Client: Which surface of the target does this nanobody cover? The target is 6-carboxy-5,6,7,8-tetrahydropterin synthase: MICLKEFDFDAAHFLPNYNGKCEHLHGHTYKLVVKVEGTPDHEGMVLDFVRFKNLVKELVVSKLDHAFINDILPQPSAENIAVWVWQQLETPLHGPNYHLFEVEVWETKTSGIIYRGETC

The starting nanobody is: EVQLQASGGGLVQAGGSLRLSCAASGSTDKIKLTAWYRQSPGKERELVAKSFRTYRKYADSVKGRFTISNDAAKNTVDLQMNSLKPEDTAVYYCNAQVLDSSSSSLRVYEVWGQGTQVTVSS

Predicted complex (target, then binder):
Amino acid sequence: MICLKEFDFDAAHFLPNYNGKCEHLHGHTYKLVVKVEGTPDHEGMVLDFVRFKNLVKELVVSKLDHAFINDILPQPSAENIAVWVWQQLETPLHGPNYHLFEVEVWETKTSGIIYRGETC
Amino acid sequence: EVQLQASGGGLVQAGGSLRLSCAASGSTDKIKLTAWYRQSPGKERELVAKSFRTYRKYADSVKGRFTISNDAAKNTVDLQMNSLKPEDTAVYYCNAQVLDSSSSSLRVYEVWGQGTQVTVSS
């Protein structure tokens, strides 16, 4: 069973050593989708949505929203942002009946990265 | 508001040196990247050097000769130009890329200083 939450944040970045538009400071309204897989517990929930929201807001959204992402990541592509989000959330979103399943980072309505914790 | 004032241009003989300075004023804490550009007659404006924290990027034509540096205490970004060549003759512009996150909407914009002429005689 998949439990999910969506978040929006505004942030700016540039991609060092690339030619073209990404070389300049550029802003996006990102969409973040976080998916937790598990089975319902004694209360009939995979994960309480209020707790889920508060964890993601505290550990990820509060740090990225209105941020210059280059202060956090030296190469802040959507791919690297997704991996960073996974690293912040993997342990906090792990419990007896659930685990982190997927992170999605969308730079636009049509351009996004889906990351499921694959190792290099 | 961020404002930039460039200075230090002039006439120099080939092989000589000049130091350009760009003074920033206003909301300088919002500046995220600084750069120097140049424009020769009949050519497009081109990047000379870009700076962000320890990251530096230089045009191939100036690598090893030009150095960009920041002085946070003075709110300046300088361009040290050594081993100058006649082809370095141009109007030089400083640039800042600014992130304004004080409103509900995130705003990204560029600010340009006025140009300073560098002329390298043979």
């Amino acid at each position: 069973m998949i439990c999910l939450k969506e978040f929006d944040f505004d942030a700016a970045h540039f991609l060092p050593n690339y030619n073209g538009k990404c070389e300049h400071l550029h802003g996006h309204t990102y969409k973040l989708v976080v998916k937790v897989e598990g089975t319902p517990d004694h209360e009939g929930m995979v994960l309480d949505f209020v707790r889920f929201k508060n964890l993601v807001k505290e550990l990820v959204v509060s740090k990225l929203d209105h941020a210059f992402i280059n202060d956090i990541l030296p190469q802040p592509s959507a791919e690297n942002i997704a991996v960073w989000v996974w690293q912040q959330l993997e342990t906090p979103l792990h419990g007896p009946n659930y685990h982190l399943f997927e992170v999605e980072v969308w730079e636009t309505k049509t351009s996004g990265i889906i990351y499921r914790g694959e190792t290099c | 508001e961020v404002q930039l004032q460039a200075s230090g241009g002039g006439l120099v003989q080939a092989g000589g040196s000049l130091r350009l300075s760009c003074a920033a004023s206003g909301s300088t804490d919002k500046i995220k990247l600084t750069a120097w550009y140049r424009q020769s007659p009949g050519k497009e404006r081109e990047l000379v050097a870009k700076s962000f924290r320890t990251y530096r990027k230089y045009a191939d034509s100036v690598k090893g000769r030009f150095t960009i540096s920041n002085d946070a205490a003075k709110n300046t970004v300088d361009l040290q130009m050594n081993s100058l060549k006649p082809e370095d003759t141009a109007v030089y512009y400083c640039n800042a890329q600014v992130l304004d996150s004080s409103s509900s909407s995130l705003r990204v914009y560029e600010v340009w200083g006025q140009g300073t002429q560098v002329t390298v005689s043979s």

Consultant: Mostly loops, bordered by strand and helix residues. The target offers nonpolar Phe14, Leu25 and Phe68, along with polar Glu23, His24, His66 and Asp71. Numbering is sequential along each chain, with no antibody scheme. All structures and binding effects here are computed, not measured.

Client: The binder's Val108, in CDR3, touches the target's Leu25 and His26. Would isoleucine in place of Val108 strengthen the grip?

Consultant: Yes, predicted binding strengthens, and the edit is kept. Isoleucine touches the same pair, and the binder's Tyr55 gains a hydrogen bond to target Glu23. The extra carbon may fill the space better.

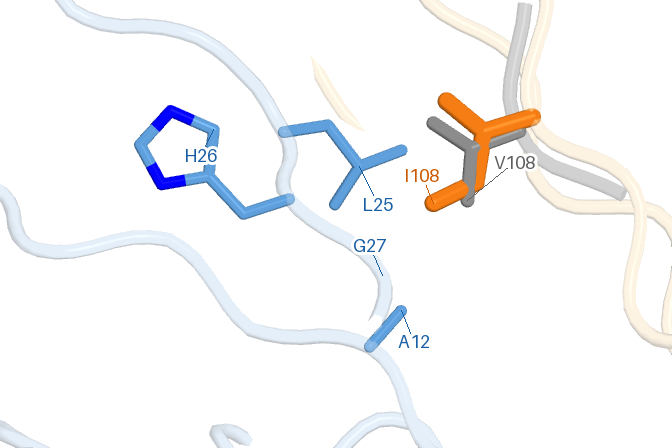
Isoleucine (orange) in place of Val108 (gray), with target residues including Leu25 and His26 in blue. Dashes in these pictures mark polar contacts in a single prediction; some don't hold up in repeat predictions, and the text doesn't count them.

Client: Verdict on valine in place of Gln97? That CDR3 glutamine touches target His24 and Leu25, hydrogen-bonding to the latter's backbone.

Consultant: Strongly detrimental in the prediction, so glutamine stays. Valine retains only the packing against Leu25. It is probably too short, and its side chain cannot hydrogen-bond.

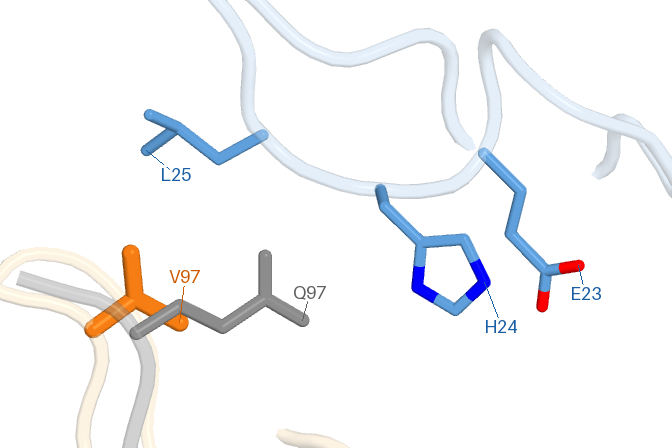
Valine in place of Gln97, near target Glu23, His24 and Leu25.

Client: The binder's Ser101, in CDR3, touches target His66. Claim: leucine in place of Ser101 beats the best design so far. Agree or disagree?

Consultant: Agree, it is predicted to bind better and carries forward. Leucine covers target His66 and Ala67, and its backbone hydrogen-bonds to His66. The binder's Ser104 loses its bond to that histidine, while its Tyr55 gains one to the backbone of target Asn17. Broader packing plausibly helps.

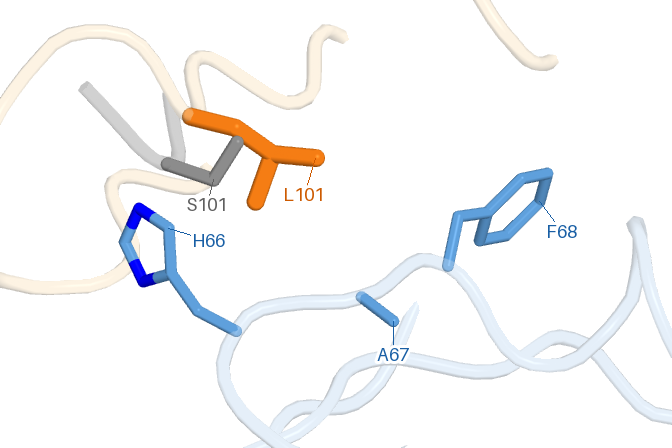
Leucine in place of Ser101, near target His66, Ala67 and Phe68.

Client: Would arginine in place of Ser103, whose backbone hydrogen-bonds to target His66, tighten the hold?

Consultant: No, modelled binding stays roughly where it was, and the edit is set aside. The same bond persists, presumably because it needs no particular side chain.

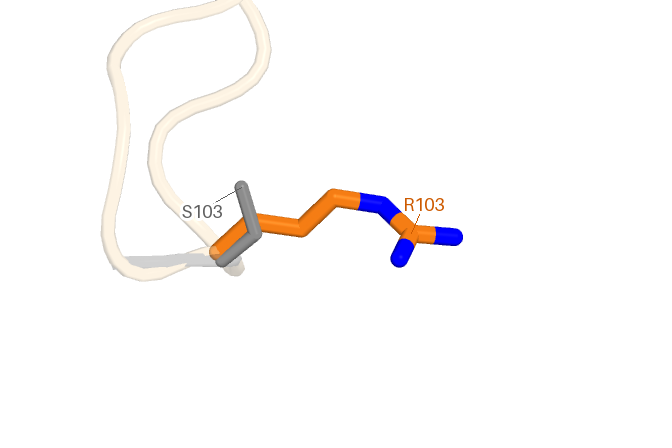
Arginine in place of Ser103, with no target residue near enough to draw.

Client: Verdict on tyrosine in place of Leu99, which rests against target Ala12 and Phe68 from CDR3?

Consultant: Detrimental by a wide computed margin, so leucine remains. Tyrosine keeps those partners and adds packing and a hydrogen bond at target Ala67, but the binder's Leu101 and Ser103 lose their backbone bonds to target His66. The ring may push the loop out of position.

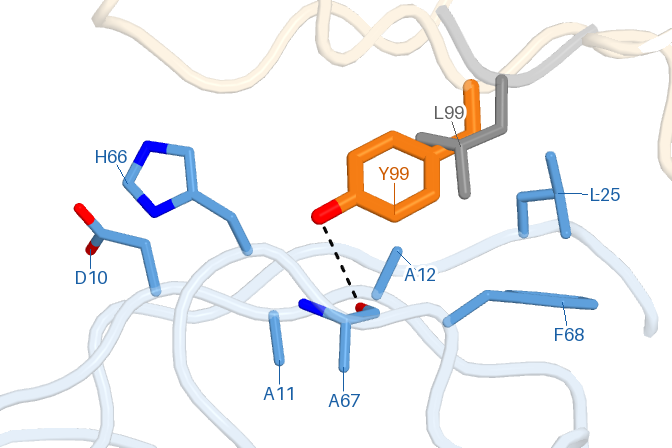
Tyrosine in place of Leu99, near target Ala12, Ala67 and Phe68.

Client: The binder's Leu106, in CDR3, lies across target Asp10, Ala11, Ala12 and His66. Claim: tyrosine in place of Leu106 makes a better binder. Agree?

Consultant: Disagree; the mutant is expected to bind worse and is dropped. Tyrosine reaches target Gly27 and bonds to the backbone of His28, but leaves Ala12 and His66. The new bond apparently doesn't repay the lost fit.

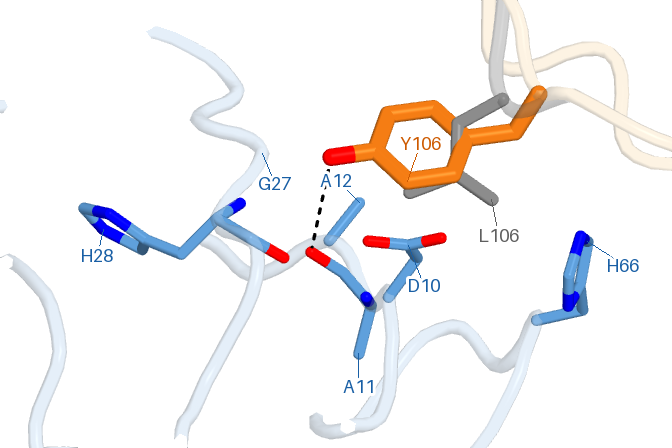
Tyrosine in place of Leu106, near target Asp10, Ala12, Gly27 and His28.

Client: The binder's Lys32, in CDR1, leans on target Leu25 and Phe68. Would phenylalanine in place of Lys32 strengthen the grip?

Consultant: No, the predicted grip is far weaker, so lysine stays. This mutant cannot be placed reliably on the target, leaving no contacts to explain the loss.

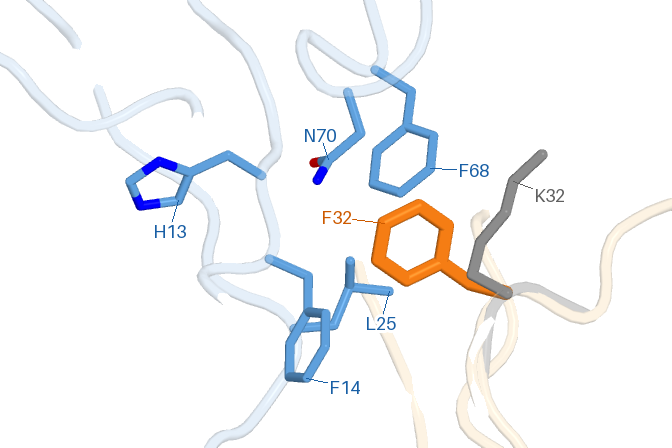
Phenylalanine in place of Lys32, overlaid on the earlier design's pose near target Leu25 and Phe68.

Client: In CDR2, the binder's Phe52 touches target Phe14, Pro16, Phe68 and Asn70, while its Arg53 bonds to target Asn70 and forms a salt bridge with Asp71. Verdict on alanine in place of Phe52 and tyrosine in place of Arg53, plus tyrosine in place of Leu106 again, along the target's Asp10 to Ala12 strand?

Consultant: Predicted to be very detrimental; none is kept. On the target, alanine reaches only Phe14, and the tyrosine at 53 touches Phe68 and hydrogen-bonds to Asp71 without the charge pairing. The other tyrosine shifts toward target Gly27 and His28. Lost packing and the lost salt bridge are likely costs, but the blame can't be apportioned.

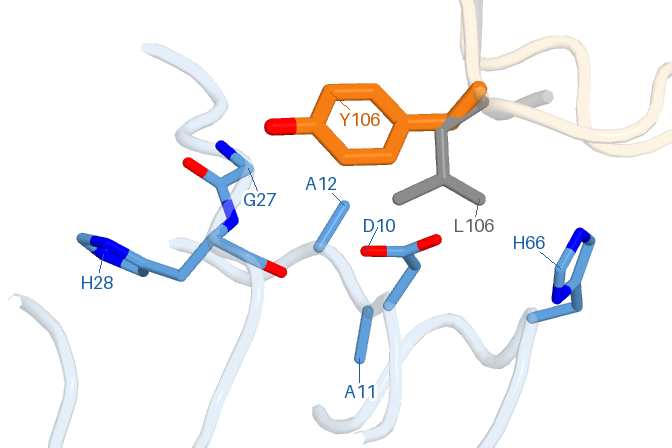
Tyrosine in place of Leu106, near target Asp10, Gly27 and His28.

Client: Take valine in place of Leu33, glutamate in place of Gln97 and arginine in place of Ser103. On the target, that CDR1 leucine touches Phe14 and Leu25, the glutamine bonds to His24 and Leu25, and the serine's backbone bonds to His66. Claim: this mutant beats the best design so far. Agree?

Consultant: Agree, computed binding improves, and all three carry forward. Valine touches only Phe14, while glutamate and arginine preserve their predecessors' contacts. Glutamate might suit the histidine, but the contacts don't explain the gain. The arginine alone looks neutral, and neither other edit is isolated.

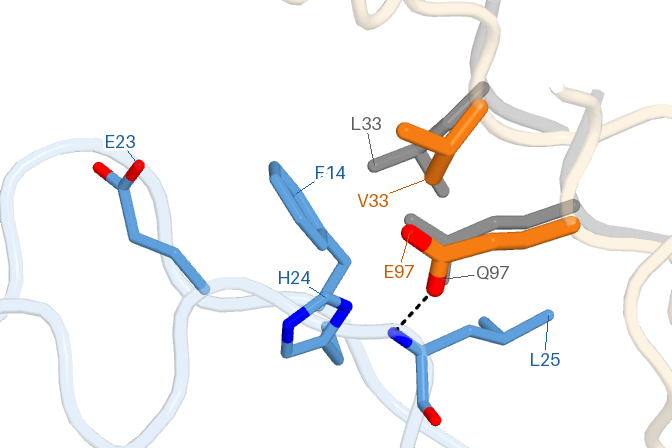
Glutamate in place of Gln97 and valine in place of Leu33, near target Phe14, His24 and Leu25.

Client: Would glycine in place of Ile108, which meets target Leu25 and His26, improve the hold?

Consultant: No, it weakens the modelled hold, so isoleucine stays. Glycine only grazes Leu25. The binder's Val33 picks up that residue, but its Leu101 and Arg103 lose their bonds to target His66. Less packing and more flexibility probably loosen CDR3.

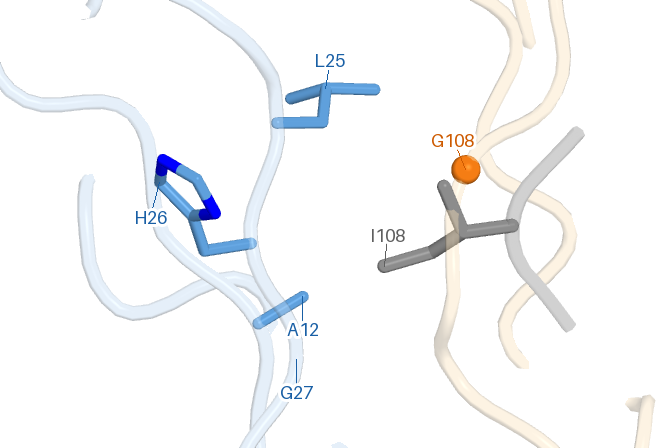
Glycine in place of Ile108, near target Leu25 and His26.

Client: Verdict on arginine in place of Phe52, proline in place of Arg53 and leucine in place of Val98? The phenylalanine covers the target's Phe14 and Phe68 patch, the existing arginine holds Asn70 and Asp71, and the CDR3 valine just brushes Leu25.

Consultant: Heavily detrimental, as predicted binding goes, and all are discarded. The new arginine keeps target Phe14 and Phe68 but loses Pro16 and Asn70, proline finds no lasting partner, and leucine remains marginal. Charge on a nonpolar patch and a missing salt bridge could both hurt, though the effects aren't separable.

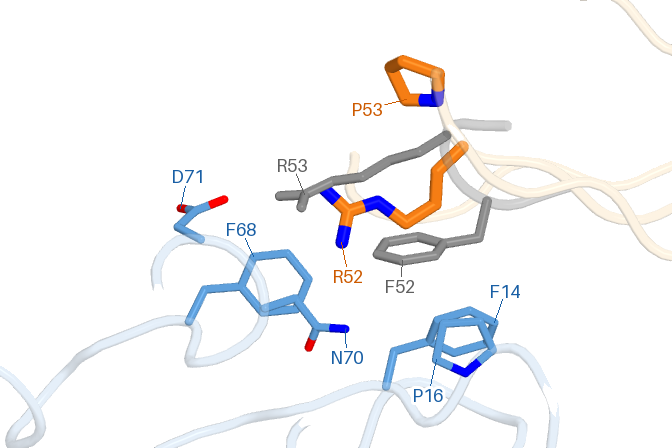
Arginine in place of Phe52 and proline in place of Arg53, near target Phe14, Phe68 and Asp71.

Client: The binder's Leu101 covers target His66 and Ala67, with a backbone bond to the histidine. Claim: isoleucine in place of Leu101 is an improvement. Agree?

Consultant: Disagree; the prediction is about equal, and leucine stays. Isoleucine loses the bond but touches both residues, suggesting that this bond alone matters little.

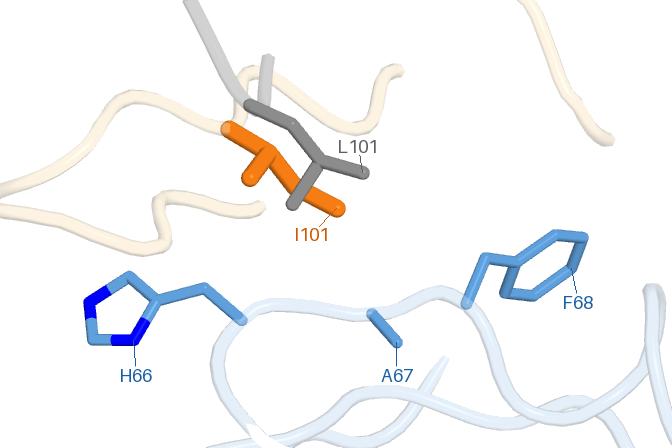
Isoleucine in place of Leu101, near target His66, Ala67 and Phe68.

Client: Would tryptophan in place of Phe52, amid target Phe14, Pro16, Phe68 and Asn70, strengthen the grip?

Consultant: No, the expected grip weakens, so phenylalanine remains. Tryptophan trades target Phe68 for Pro74. The binder's Arg53 also lets go of target Asn70, and its Tyr55 of target Phe14. The larger ring seems to crowd its neighbours.

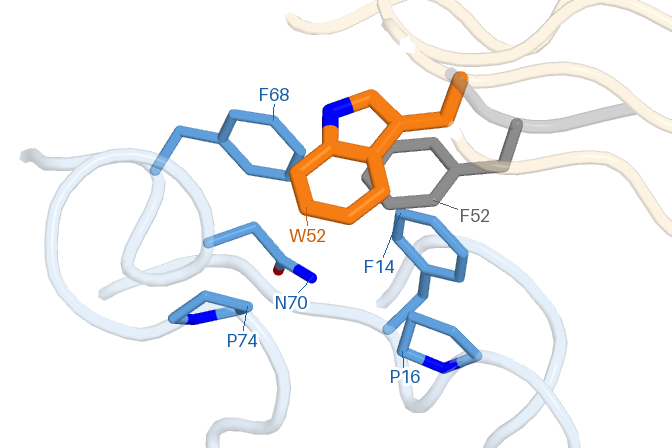
Tryptophan in place of Phe52, near target Phe14, Phe68, Asn70 and Pro74.

Client: Verdict on going back to valine in place of Ile108, against target Leu25 and His26?

Consultant: Neutral in the prediction, so isoleucine is retained. Valine keeps Leu25 and loses His26. Isoleucine's earlier advantage may be modest or depend on the surrounding residues.

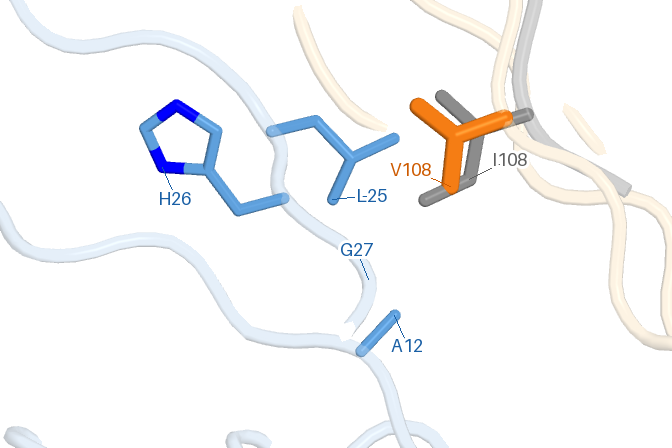
Valine in place of Ile108, near target Leu25 and His26.

Client: Claim: histidine in place of Leu101, which contacts target His66 and Ala67, beats the best design so far. Agree or disagree?

Consultant: Disagree; computed binding is about equal, and leucine stays. Histidine touches Ala67 and hydrogen-bonds to the backbone of His66, with some CDR2 contacts shifting too. A polar contact may offset the lost packing.

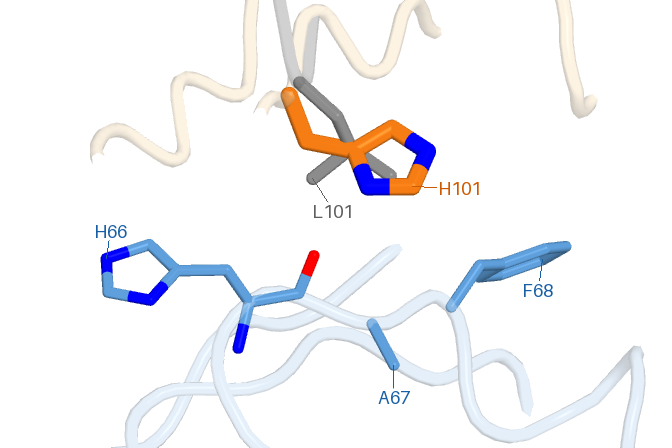
Histidine in place of Leu101, near target His66, Ala67 and Phe68.

Client: Which design is best overall?

Consultant: The one carrying Val33, Glu97, Leu101, Arg103 and Ile108. It is predicted to bind far better than the start, with a confidently modelled interface: EVQLQASGGGLVQAGGSLRLSCAASGSTDKIKVTAWYRQSPGKERELVAKSFRTYRKYADSVKGRFTISNDAAKNTVDLQMNSLKPEDTAVYYCNAEVLDLSRSSLRIYEVWGQGTQVTVSS

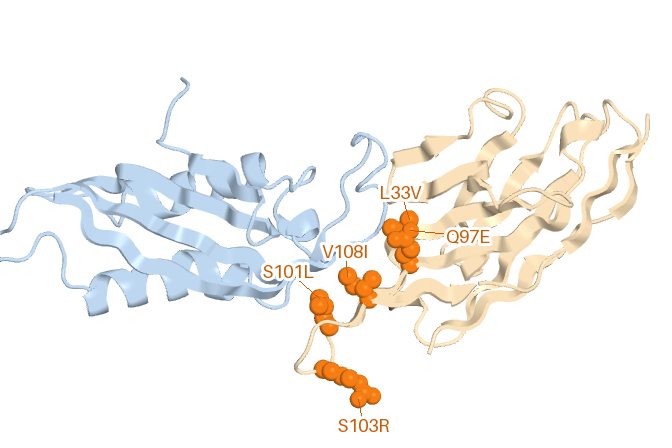
The final complex, with the target pale blue, the binder pale orange and side chains that differ from the start as orange spheres.

Client: So what does this target want from a binder?

Consultant: The predictions favor closely fitted nonpolar side chains flanked by polar anchors. In CDR2, that means phenylalanine at 52 against target Phe14 and Phe68, and probably arginine at 53 for target Asp71, though 53 is never edited alone. The binder's Lys50, Tyr55 and Lys57 hold target Glu23 but are untested.

In CDR3, they favor glutamine or glutamate at 97 for target His24 and Leu25, leucines at 99 and 106, isoleucine or valine at 108, and a backbone close to target His66. Position 101 accepts leucine, isoleucine or histidine, and 103 takes serine or arginine.

They argue against phenylalanine at 32, tryptophan at 52, tyrosine at 99 or 106, valine at 97 and glycine at 108. On this surface, an added hydrogen bond seems a poor trade when a bulky ring disturbs the contacts already in place.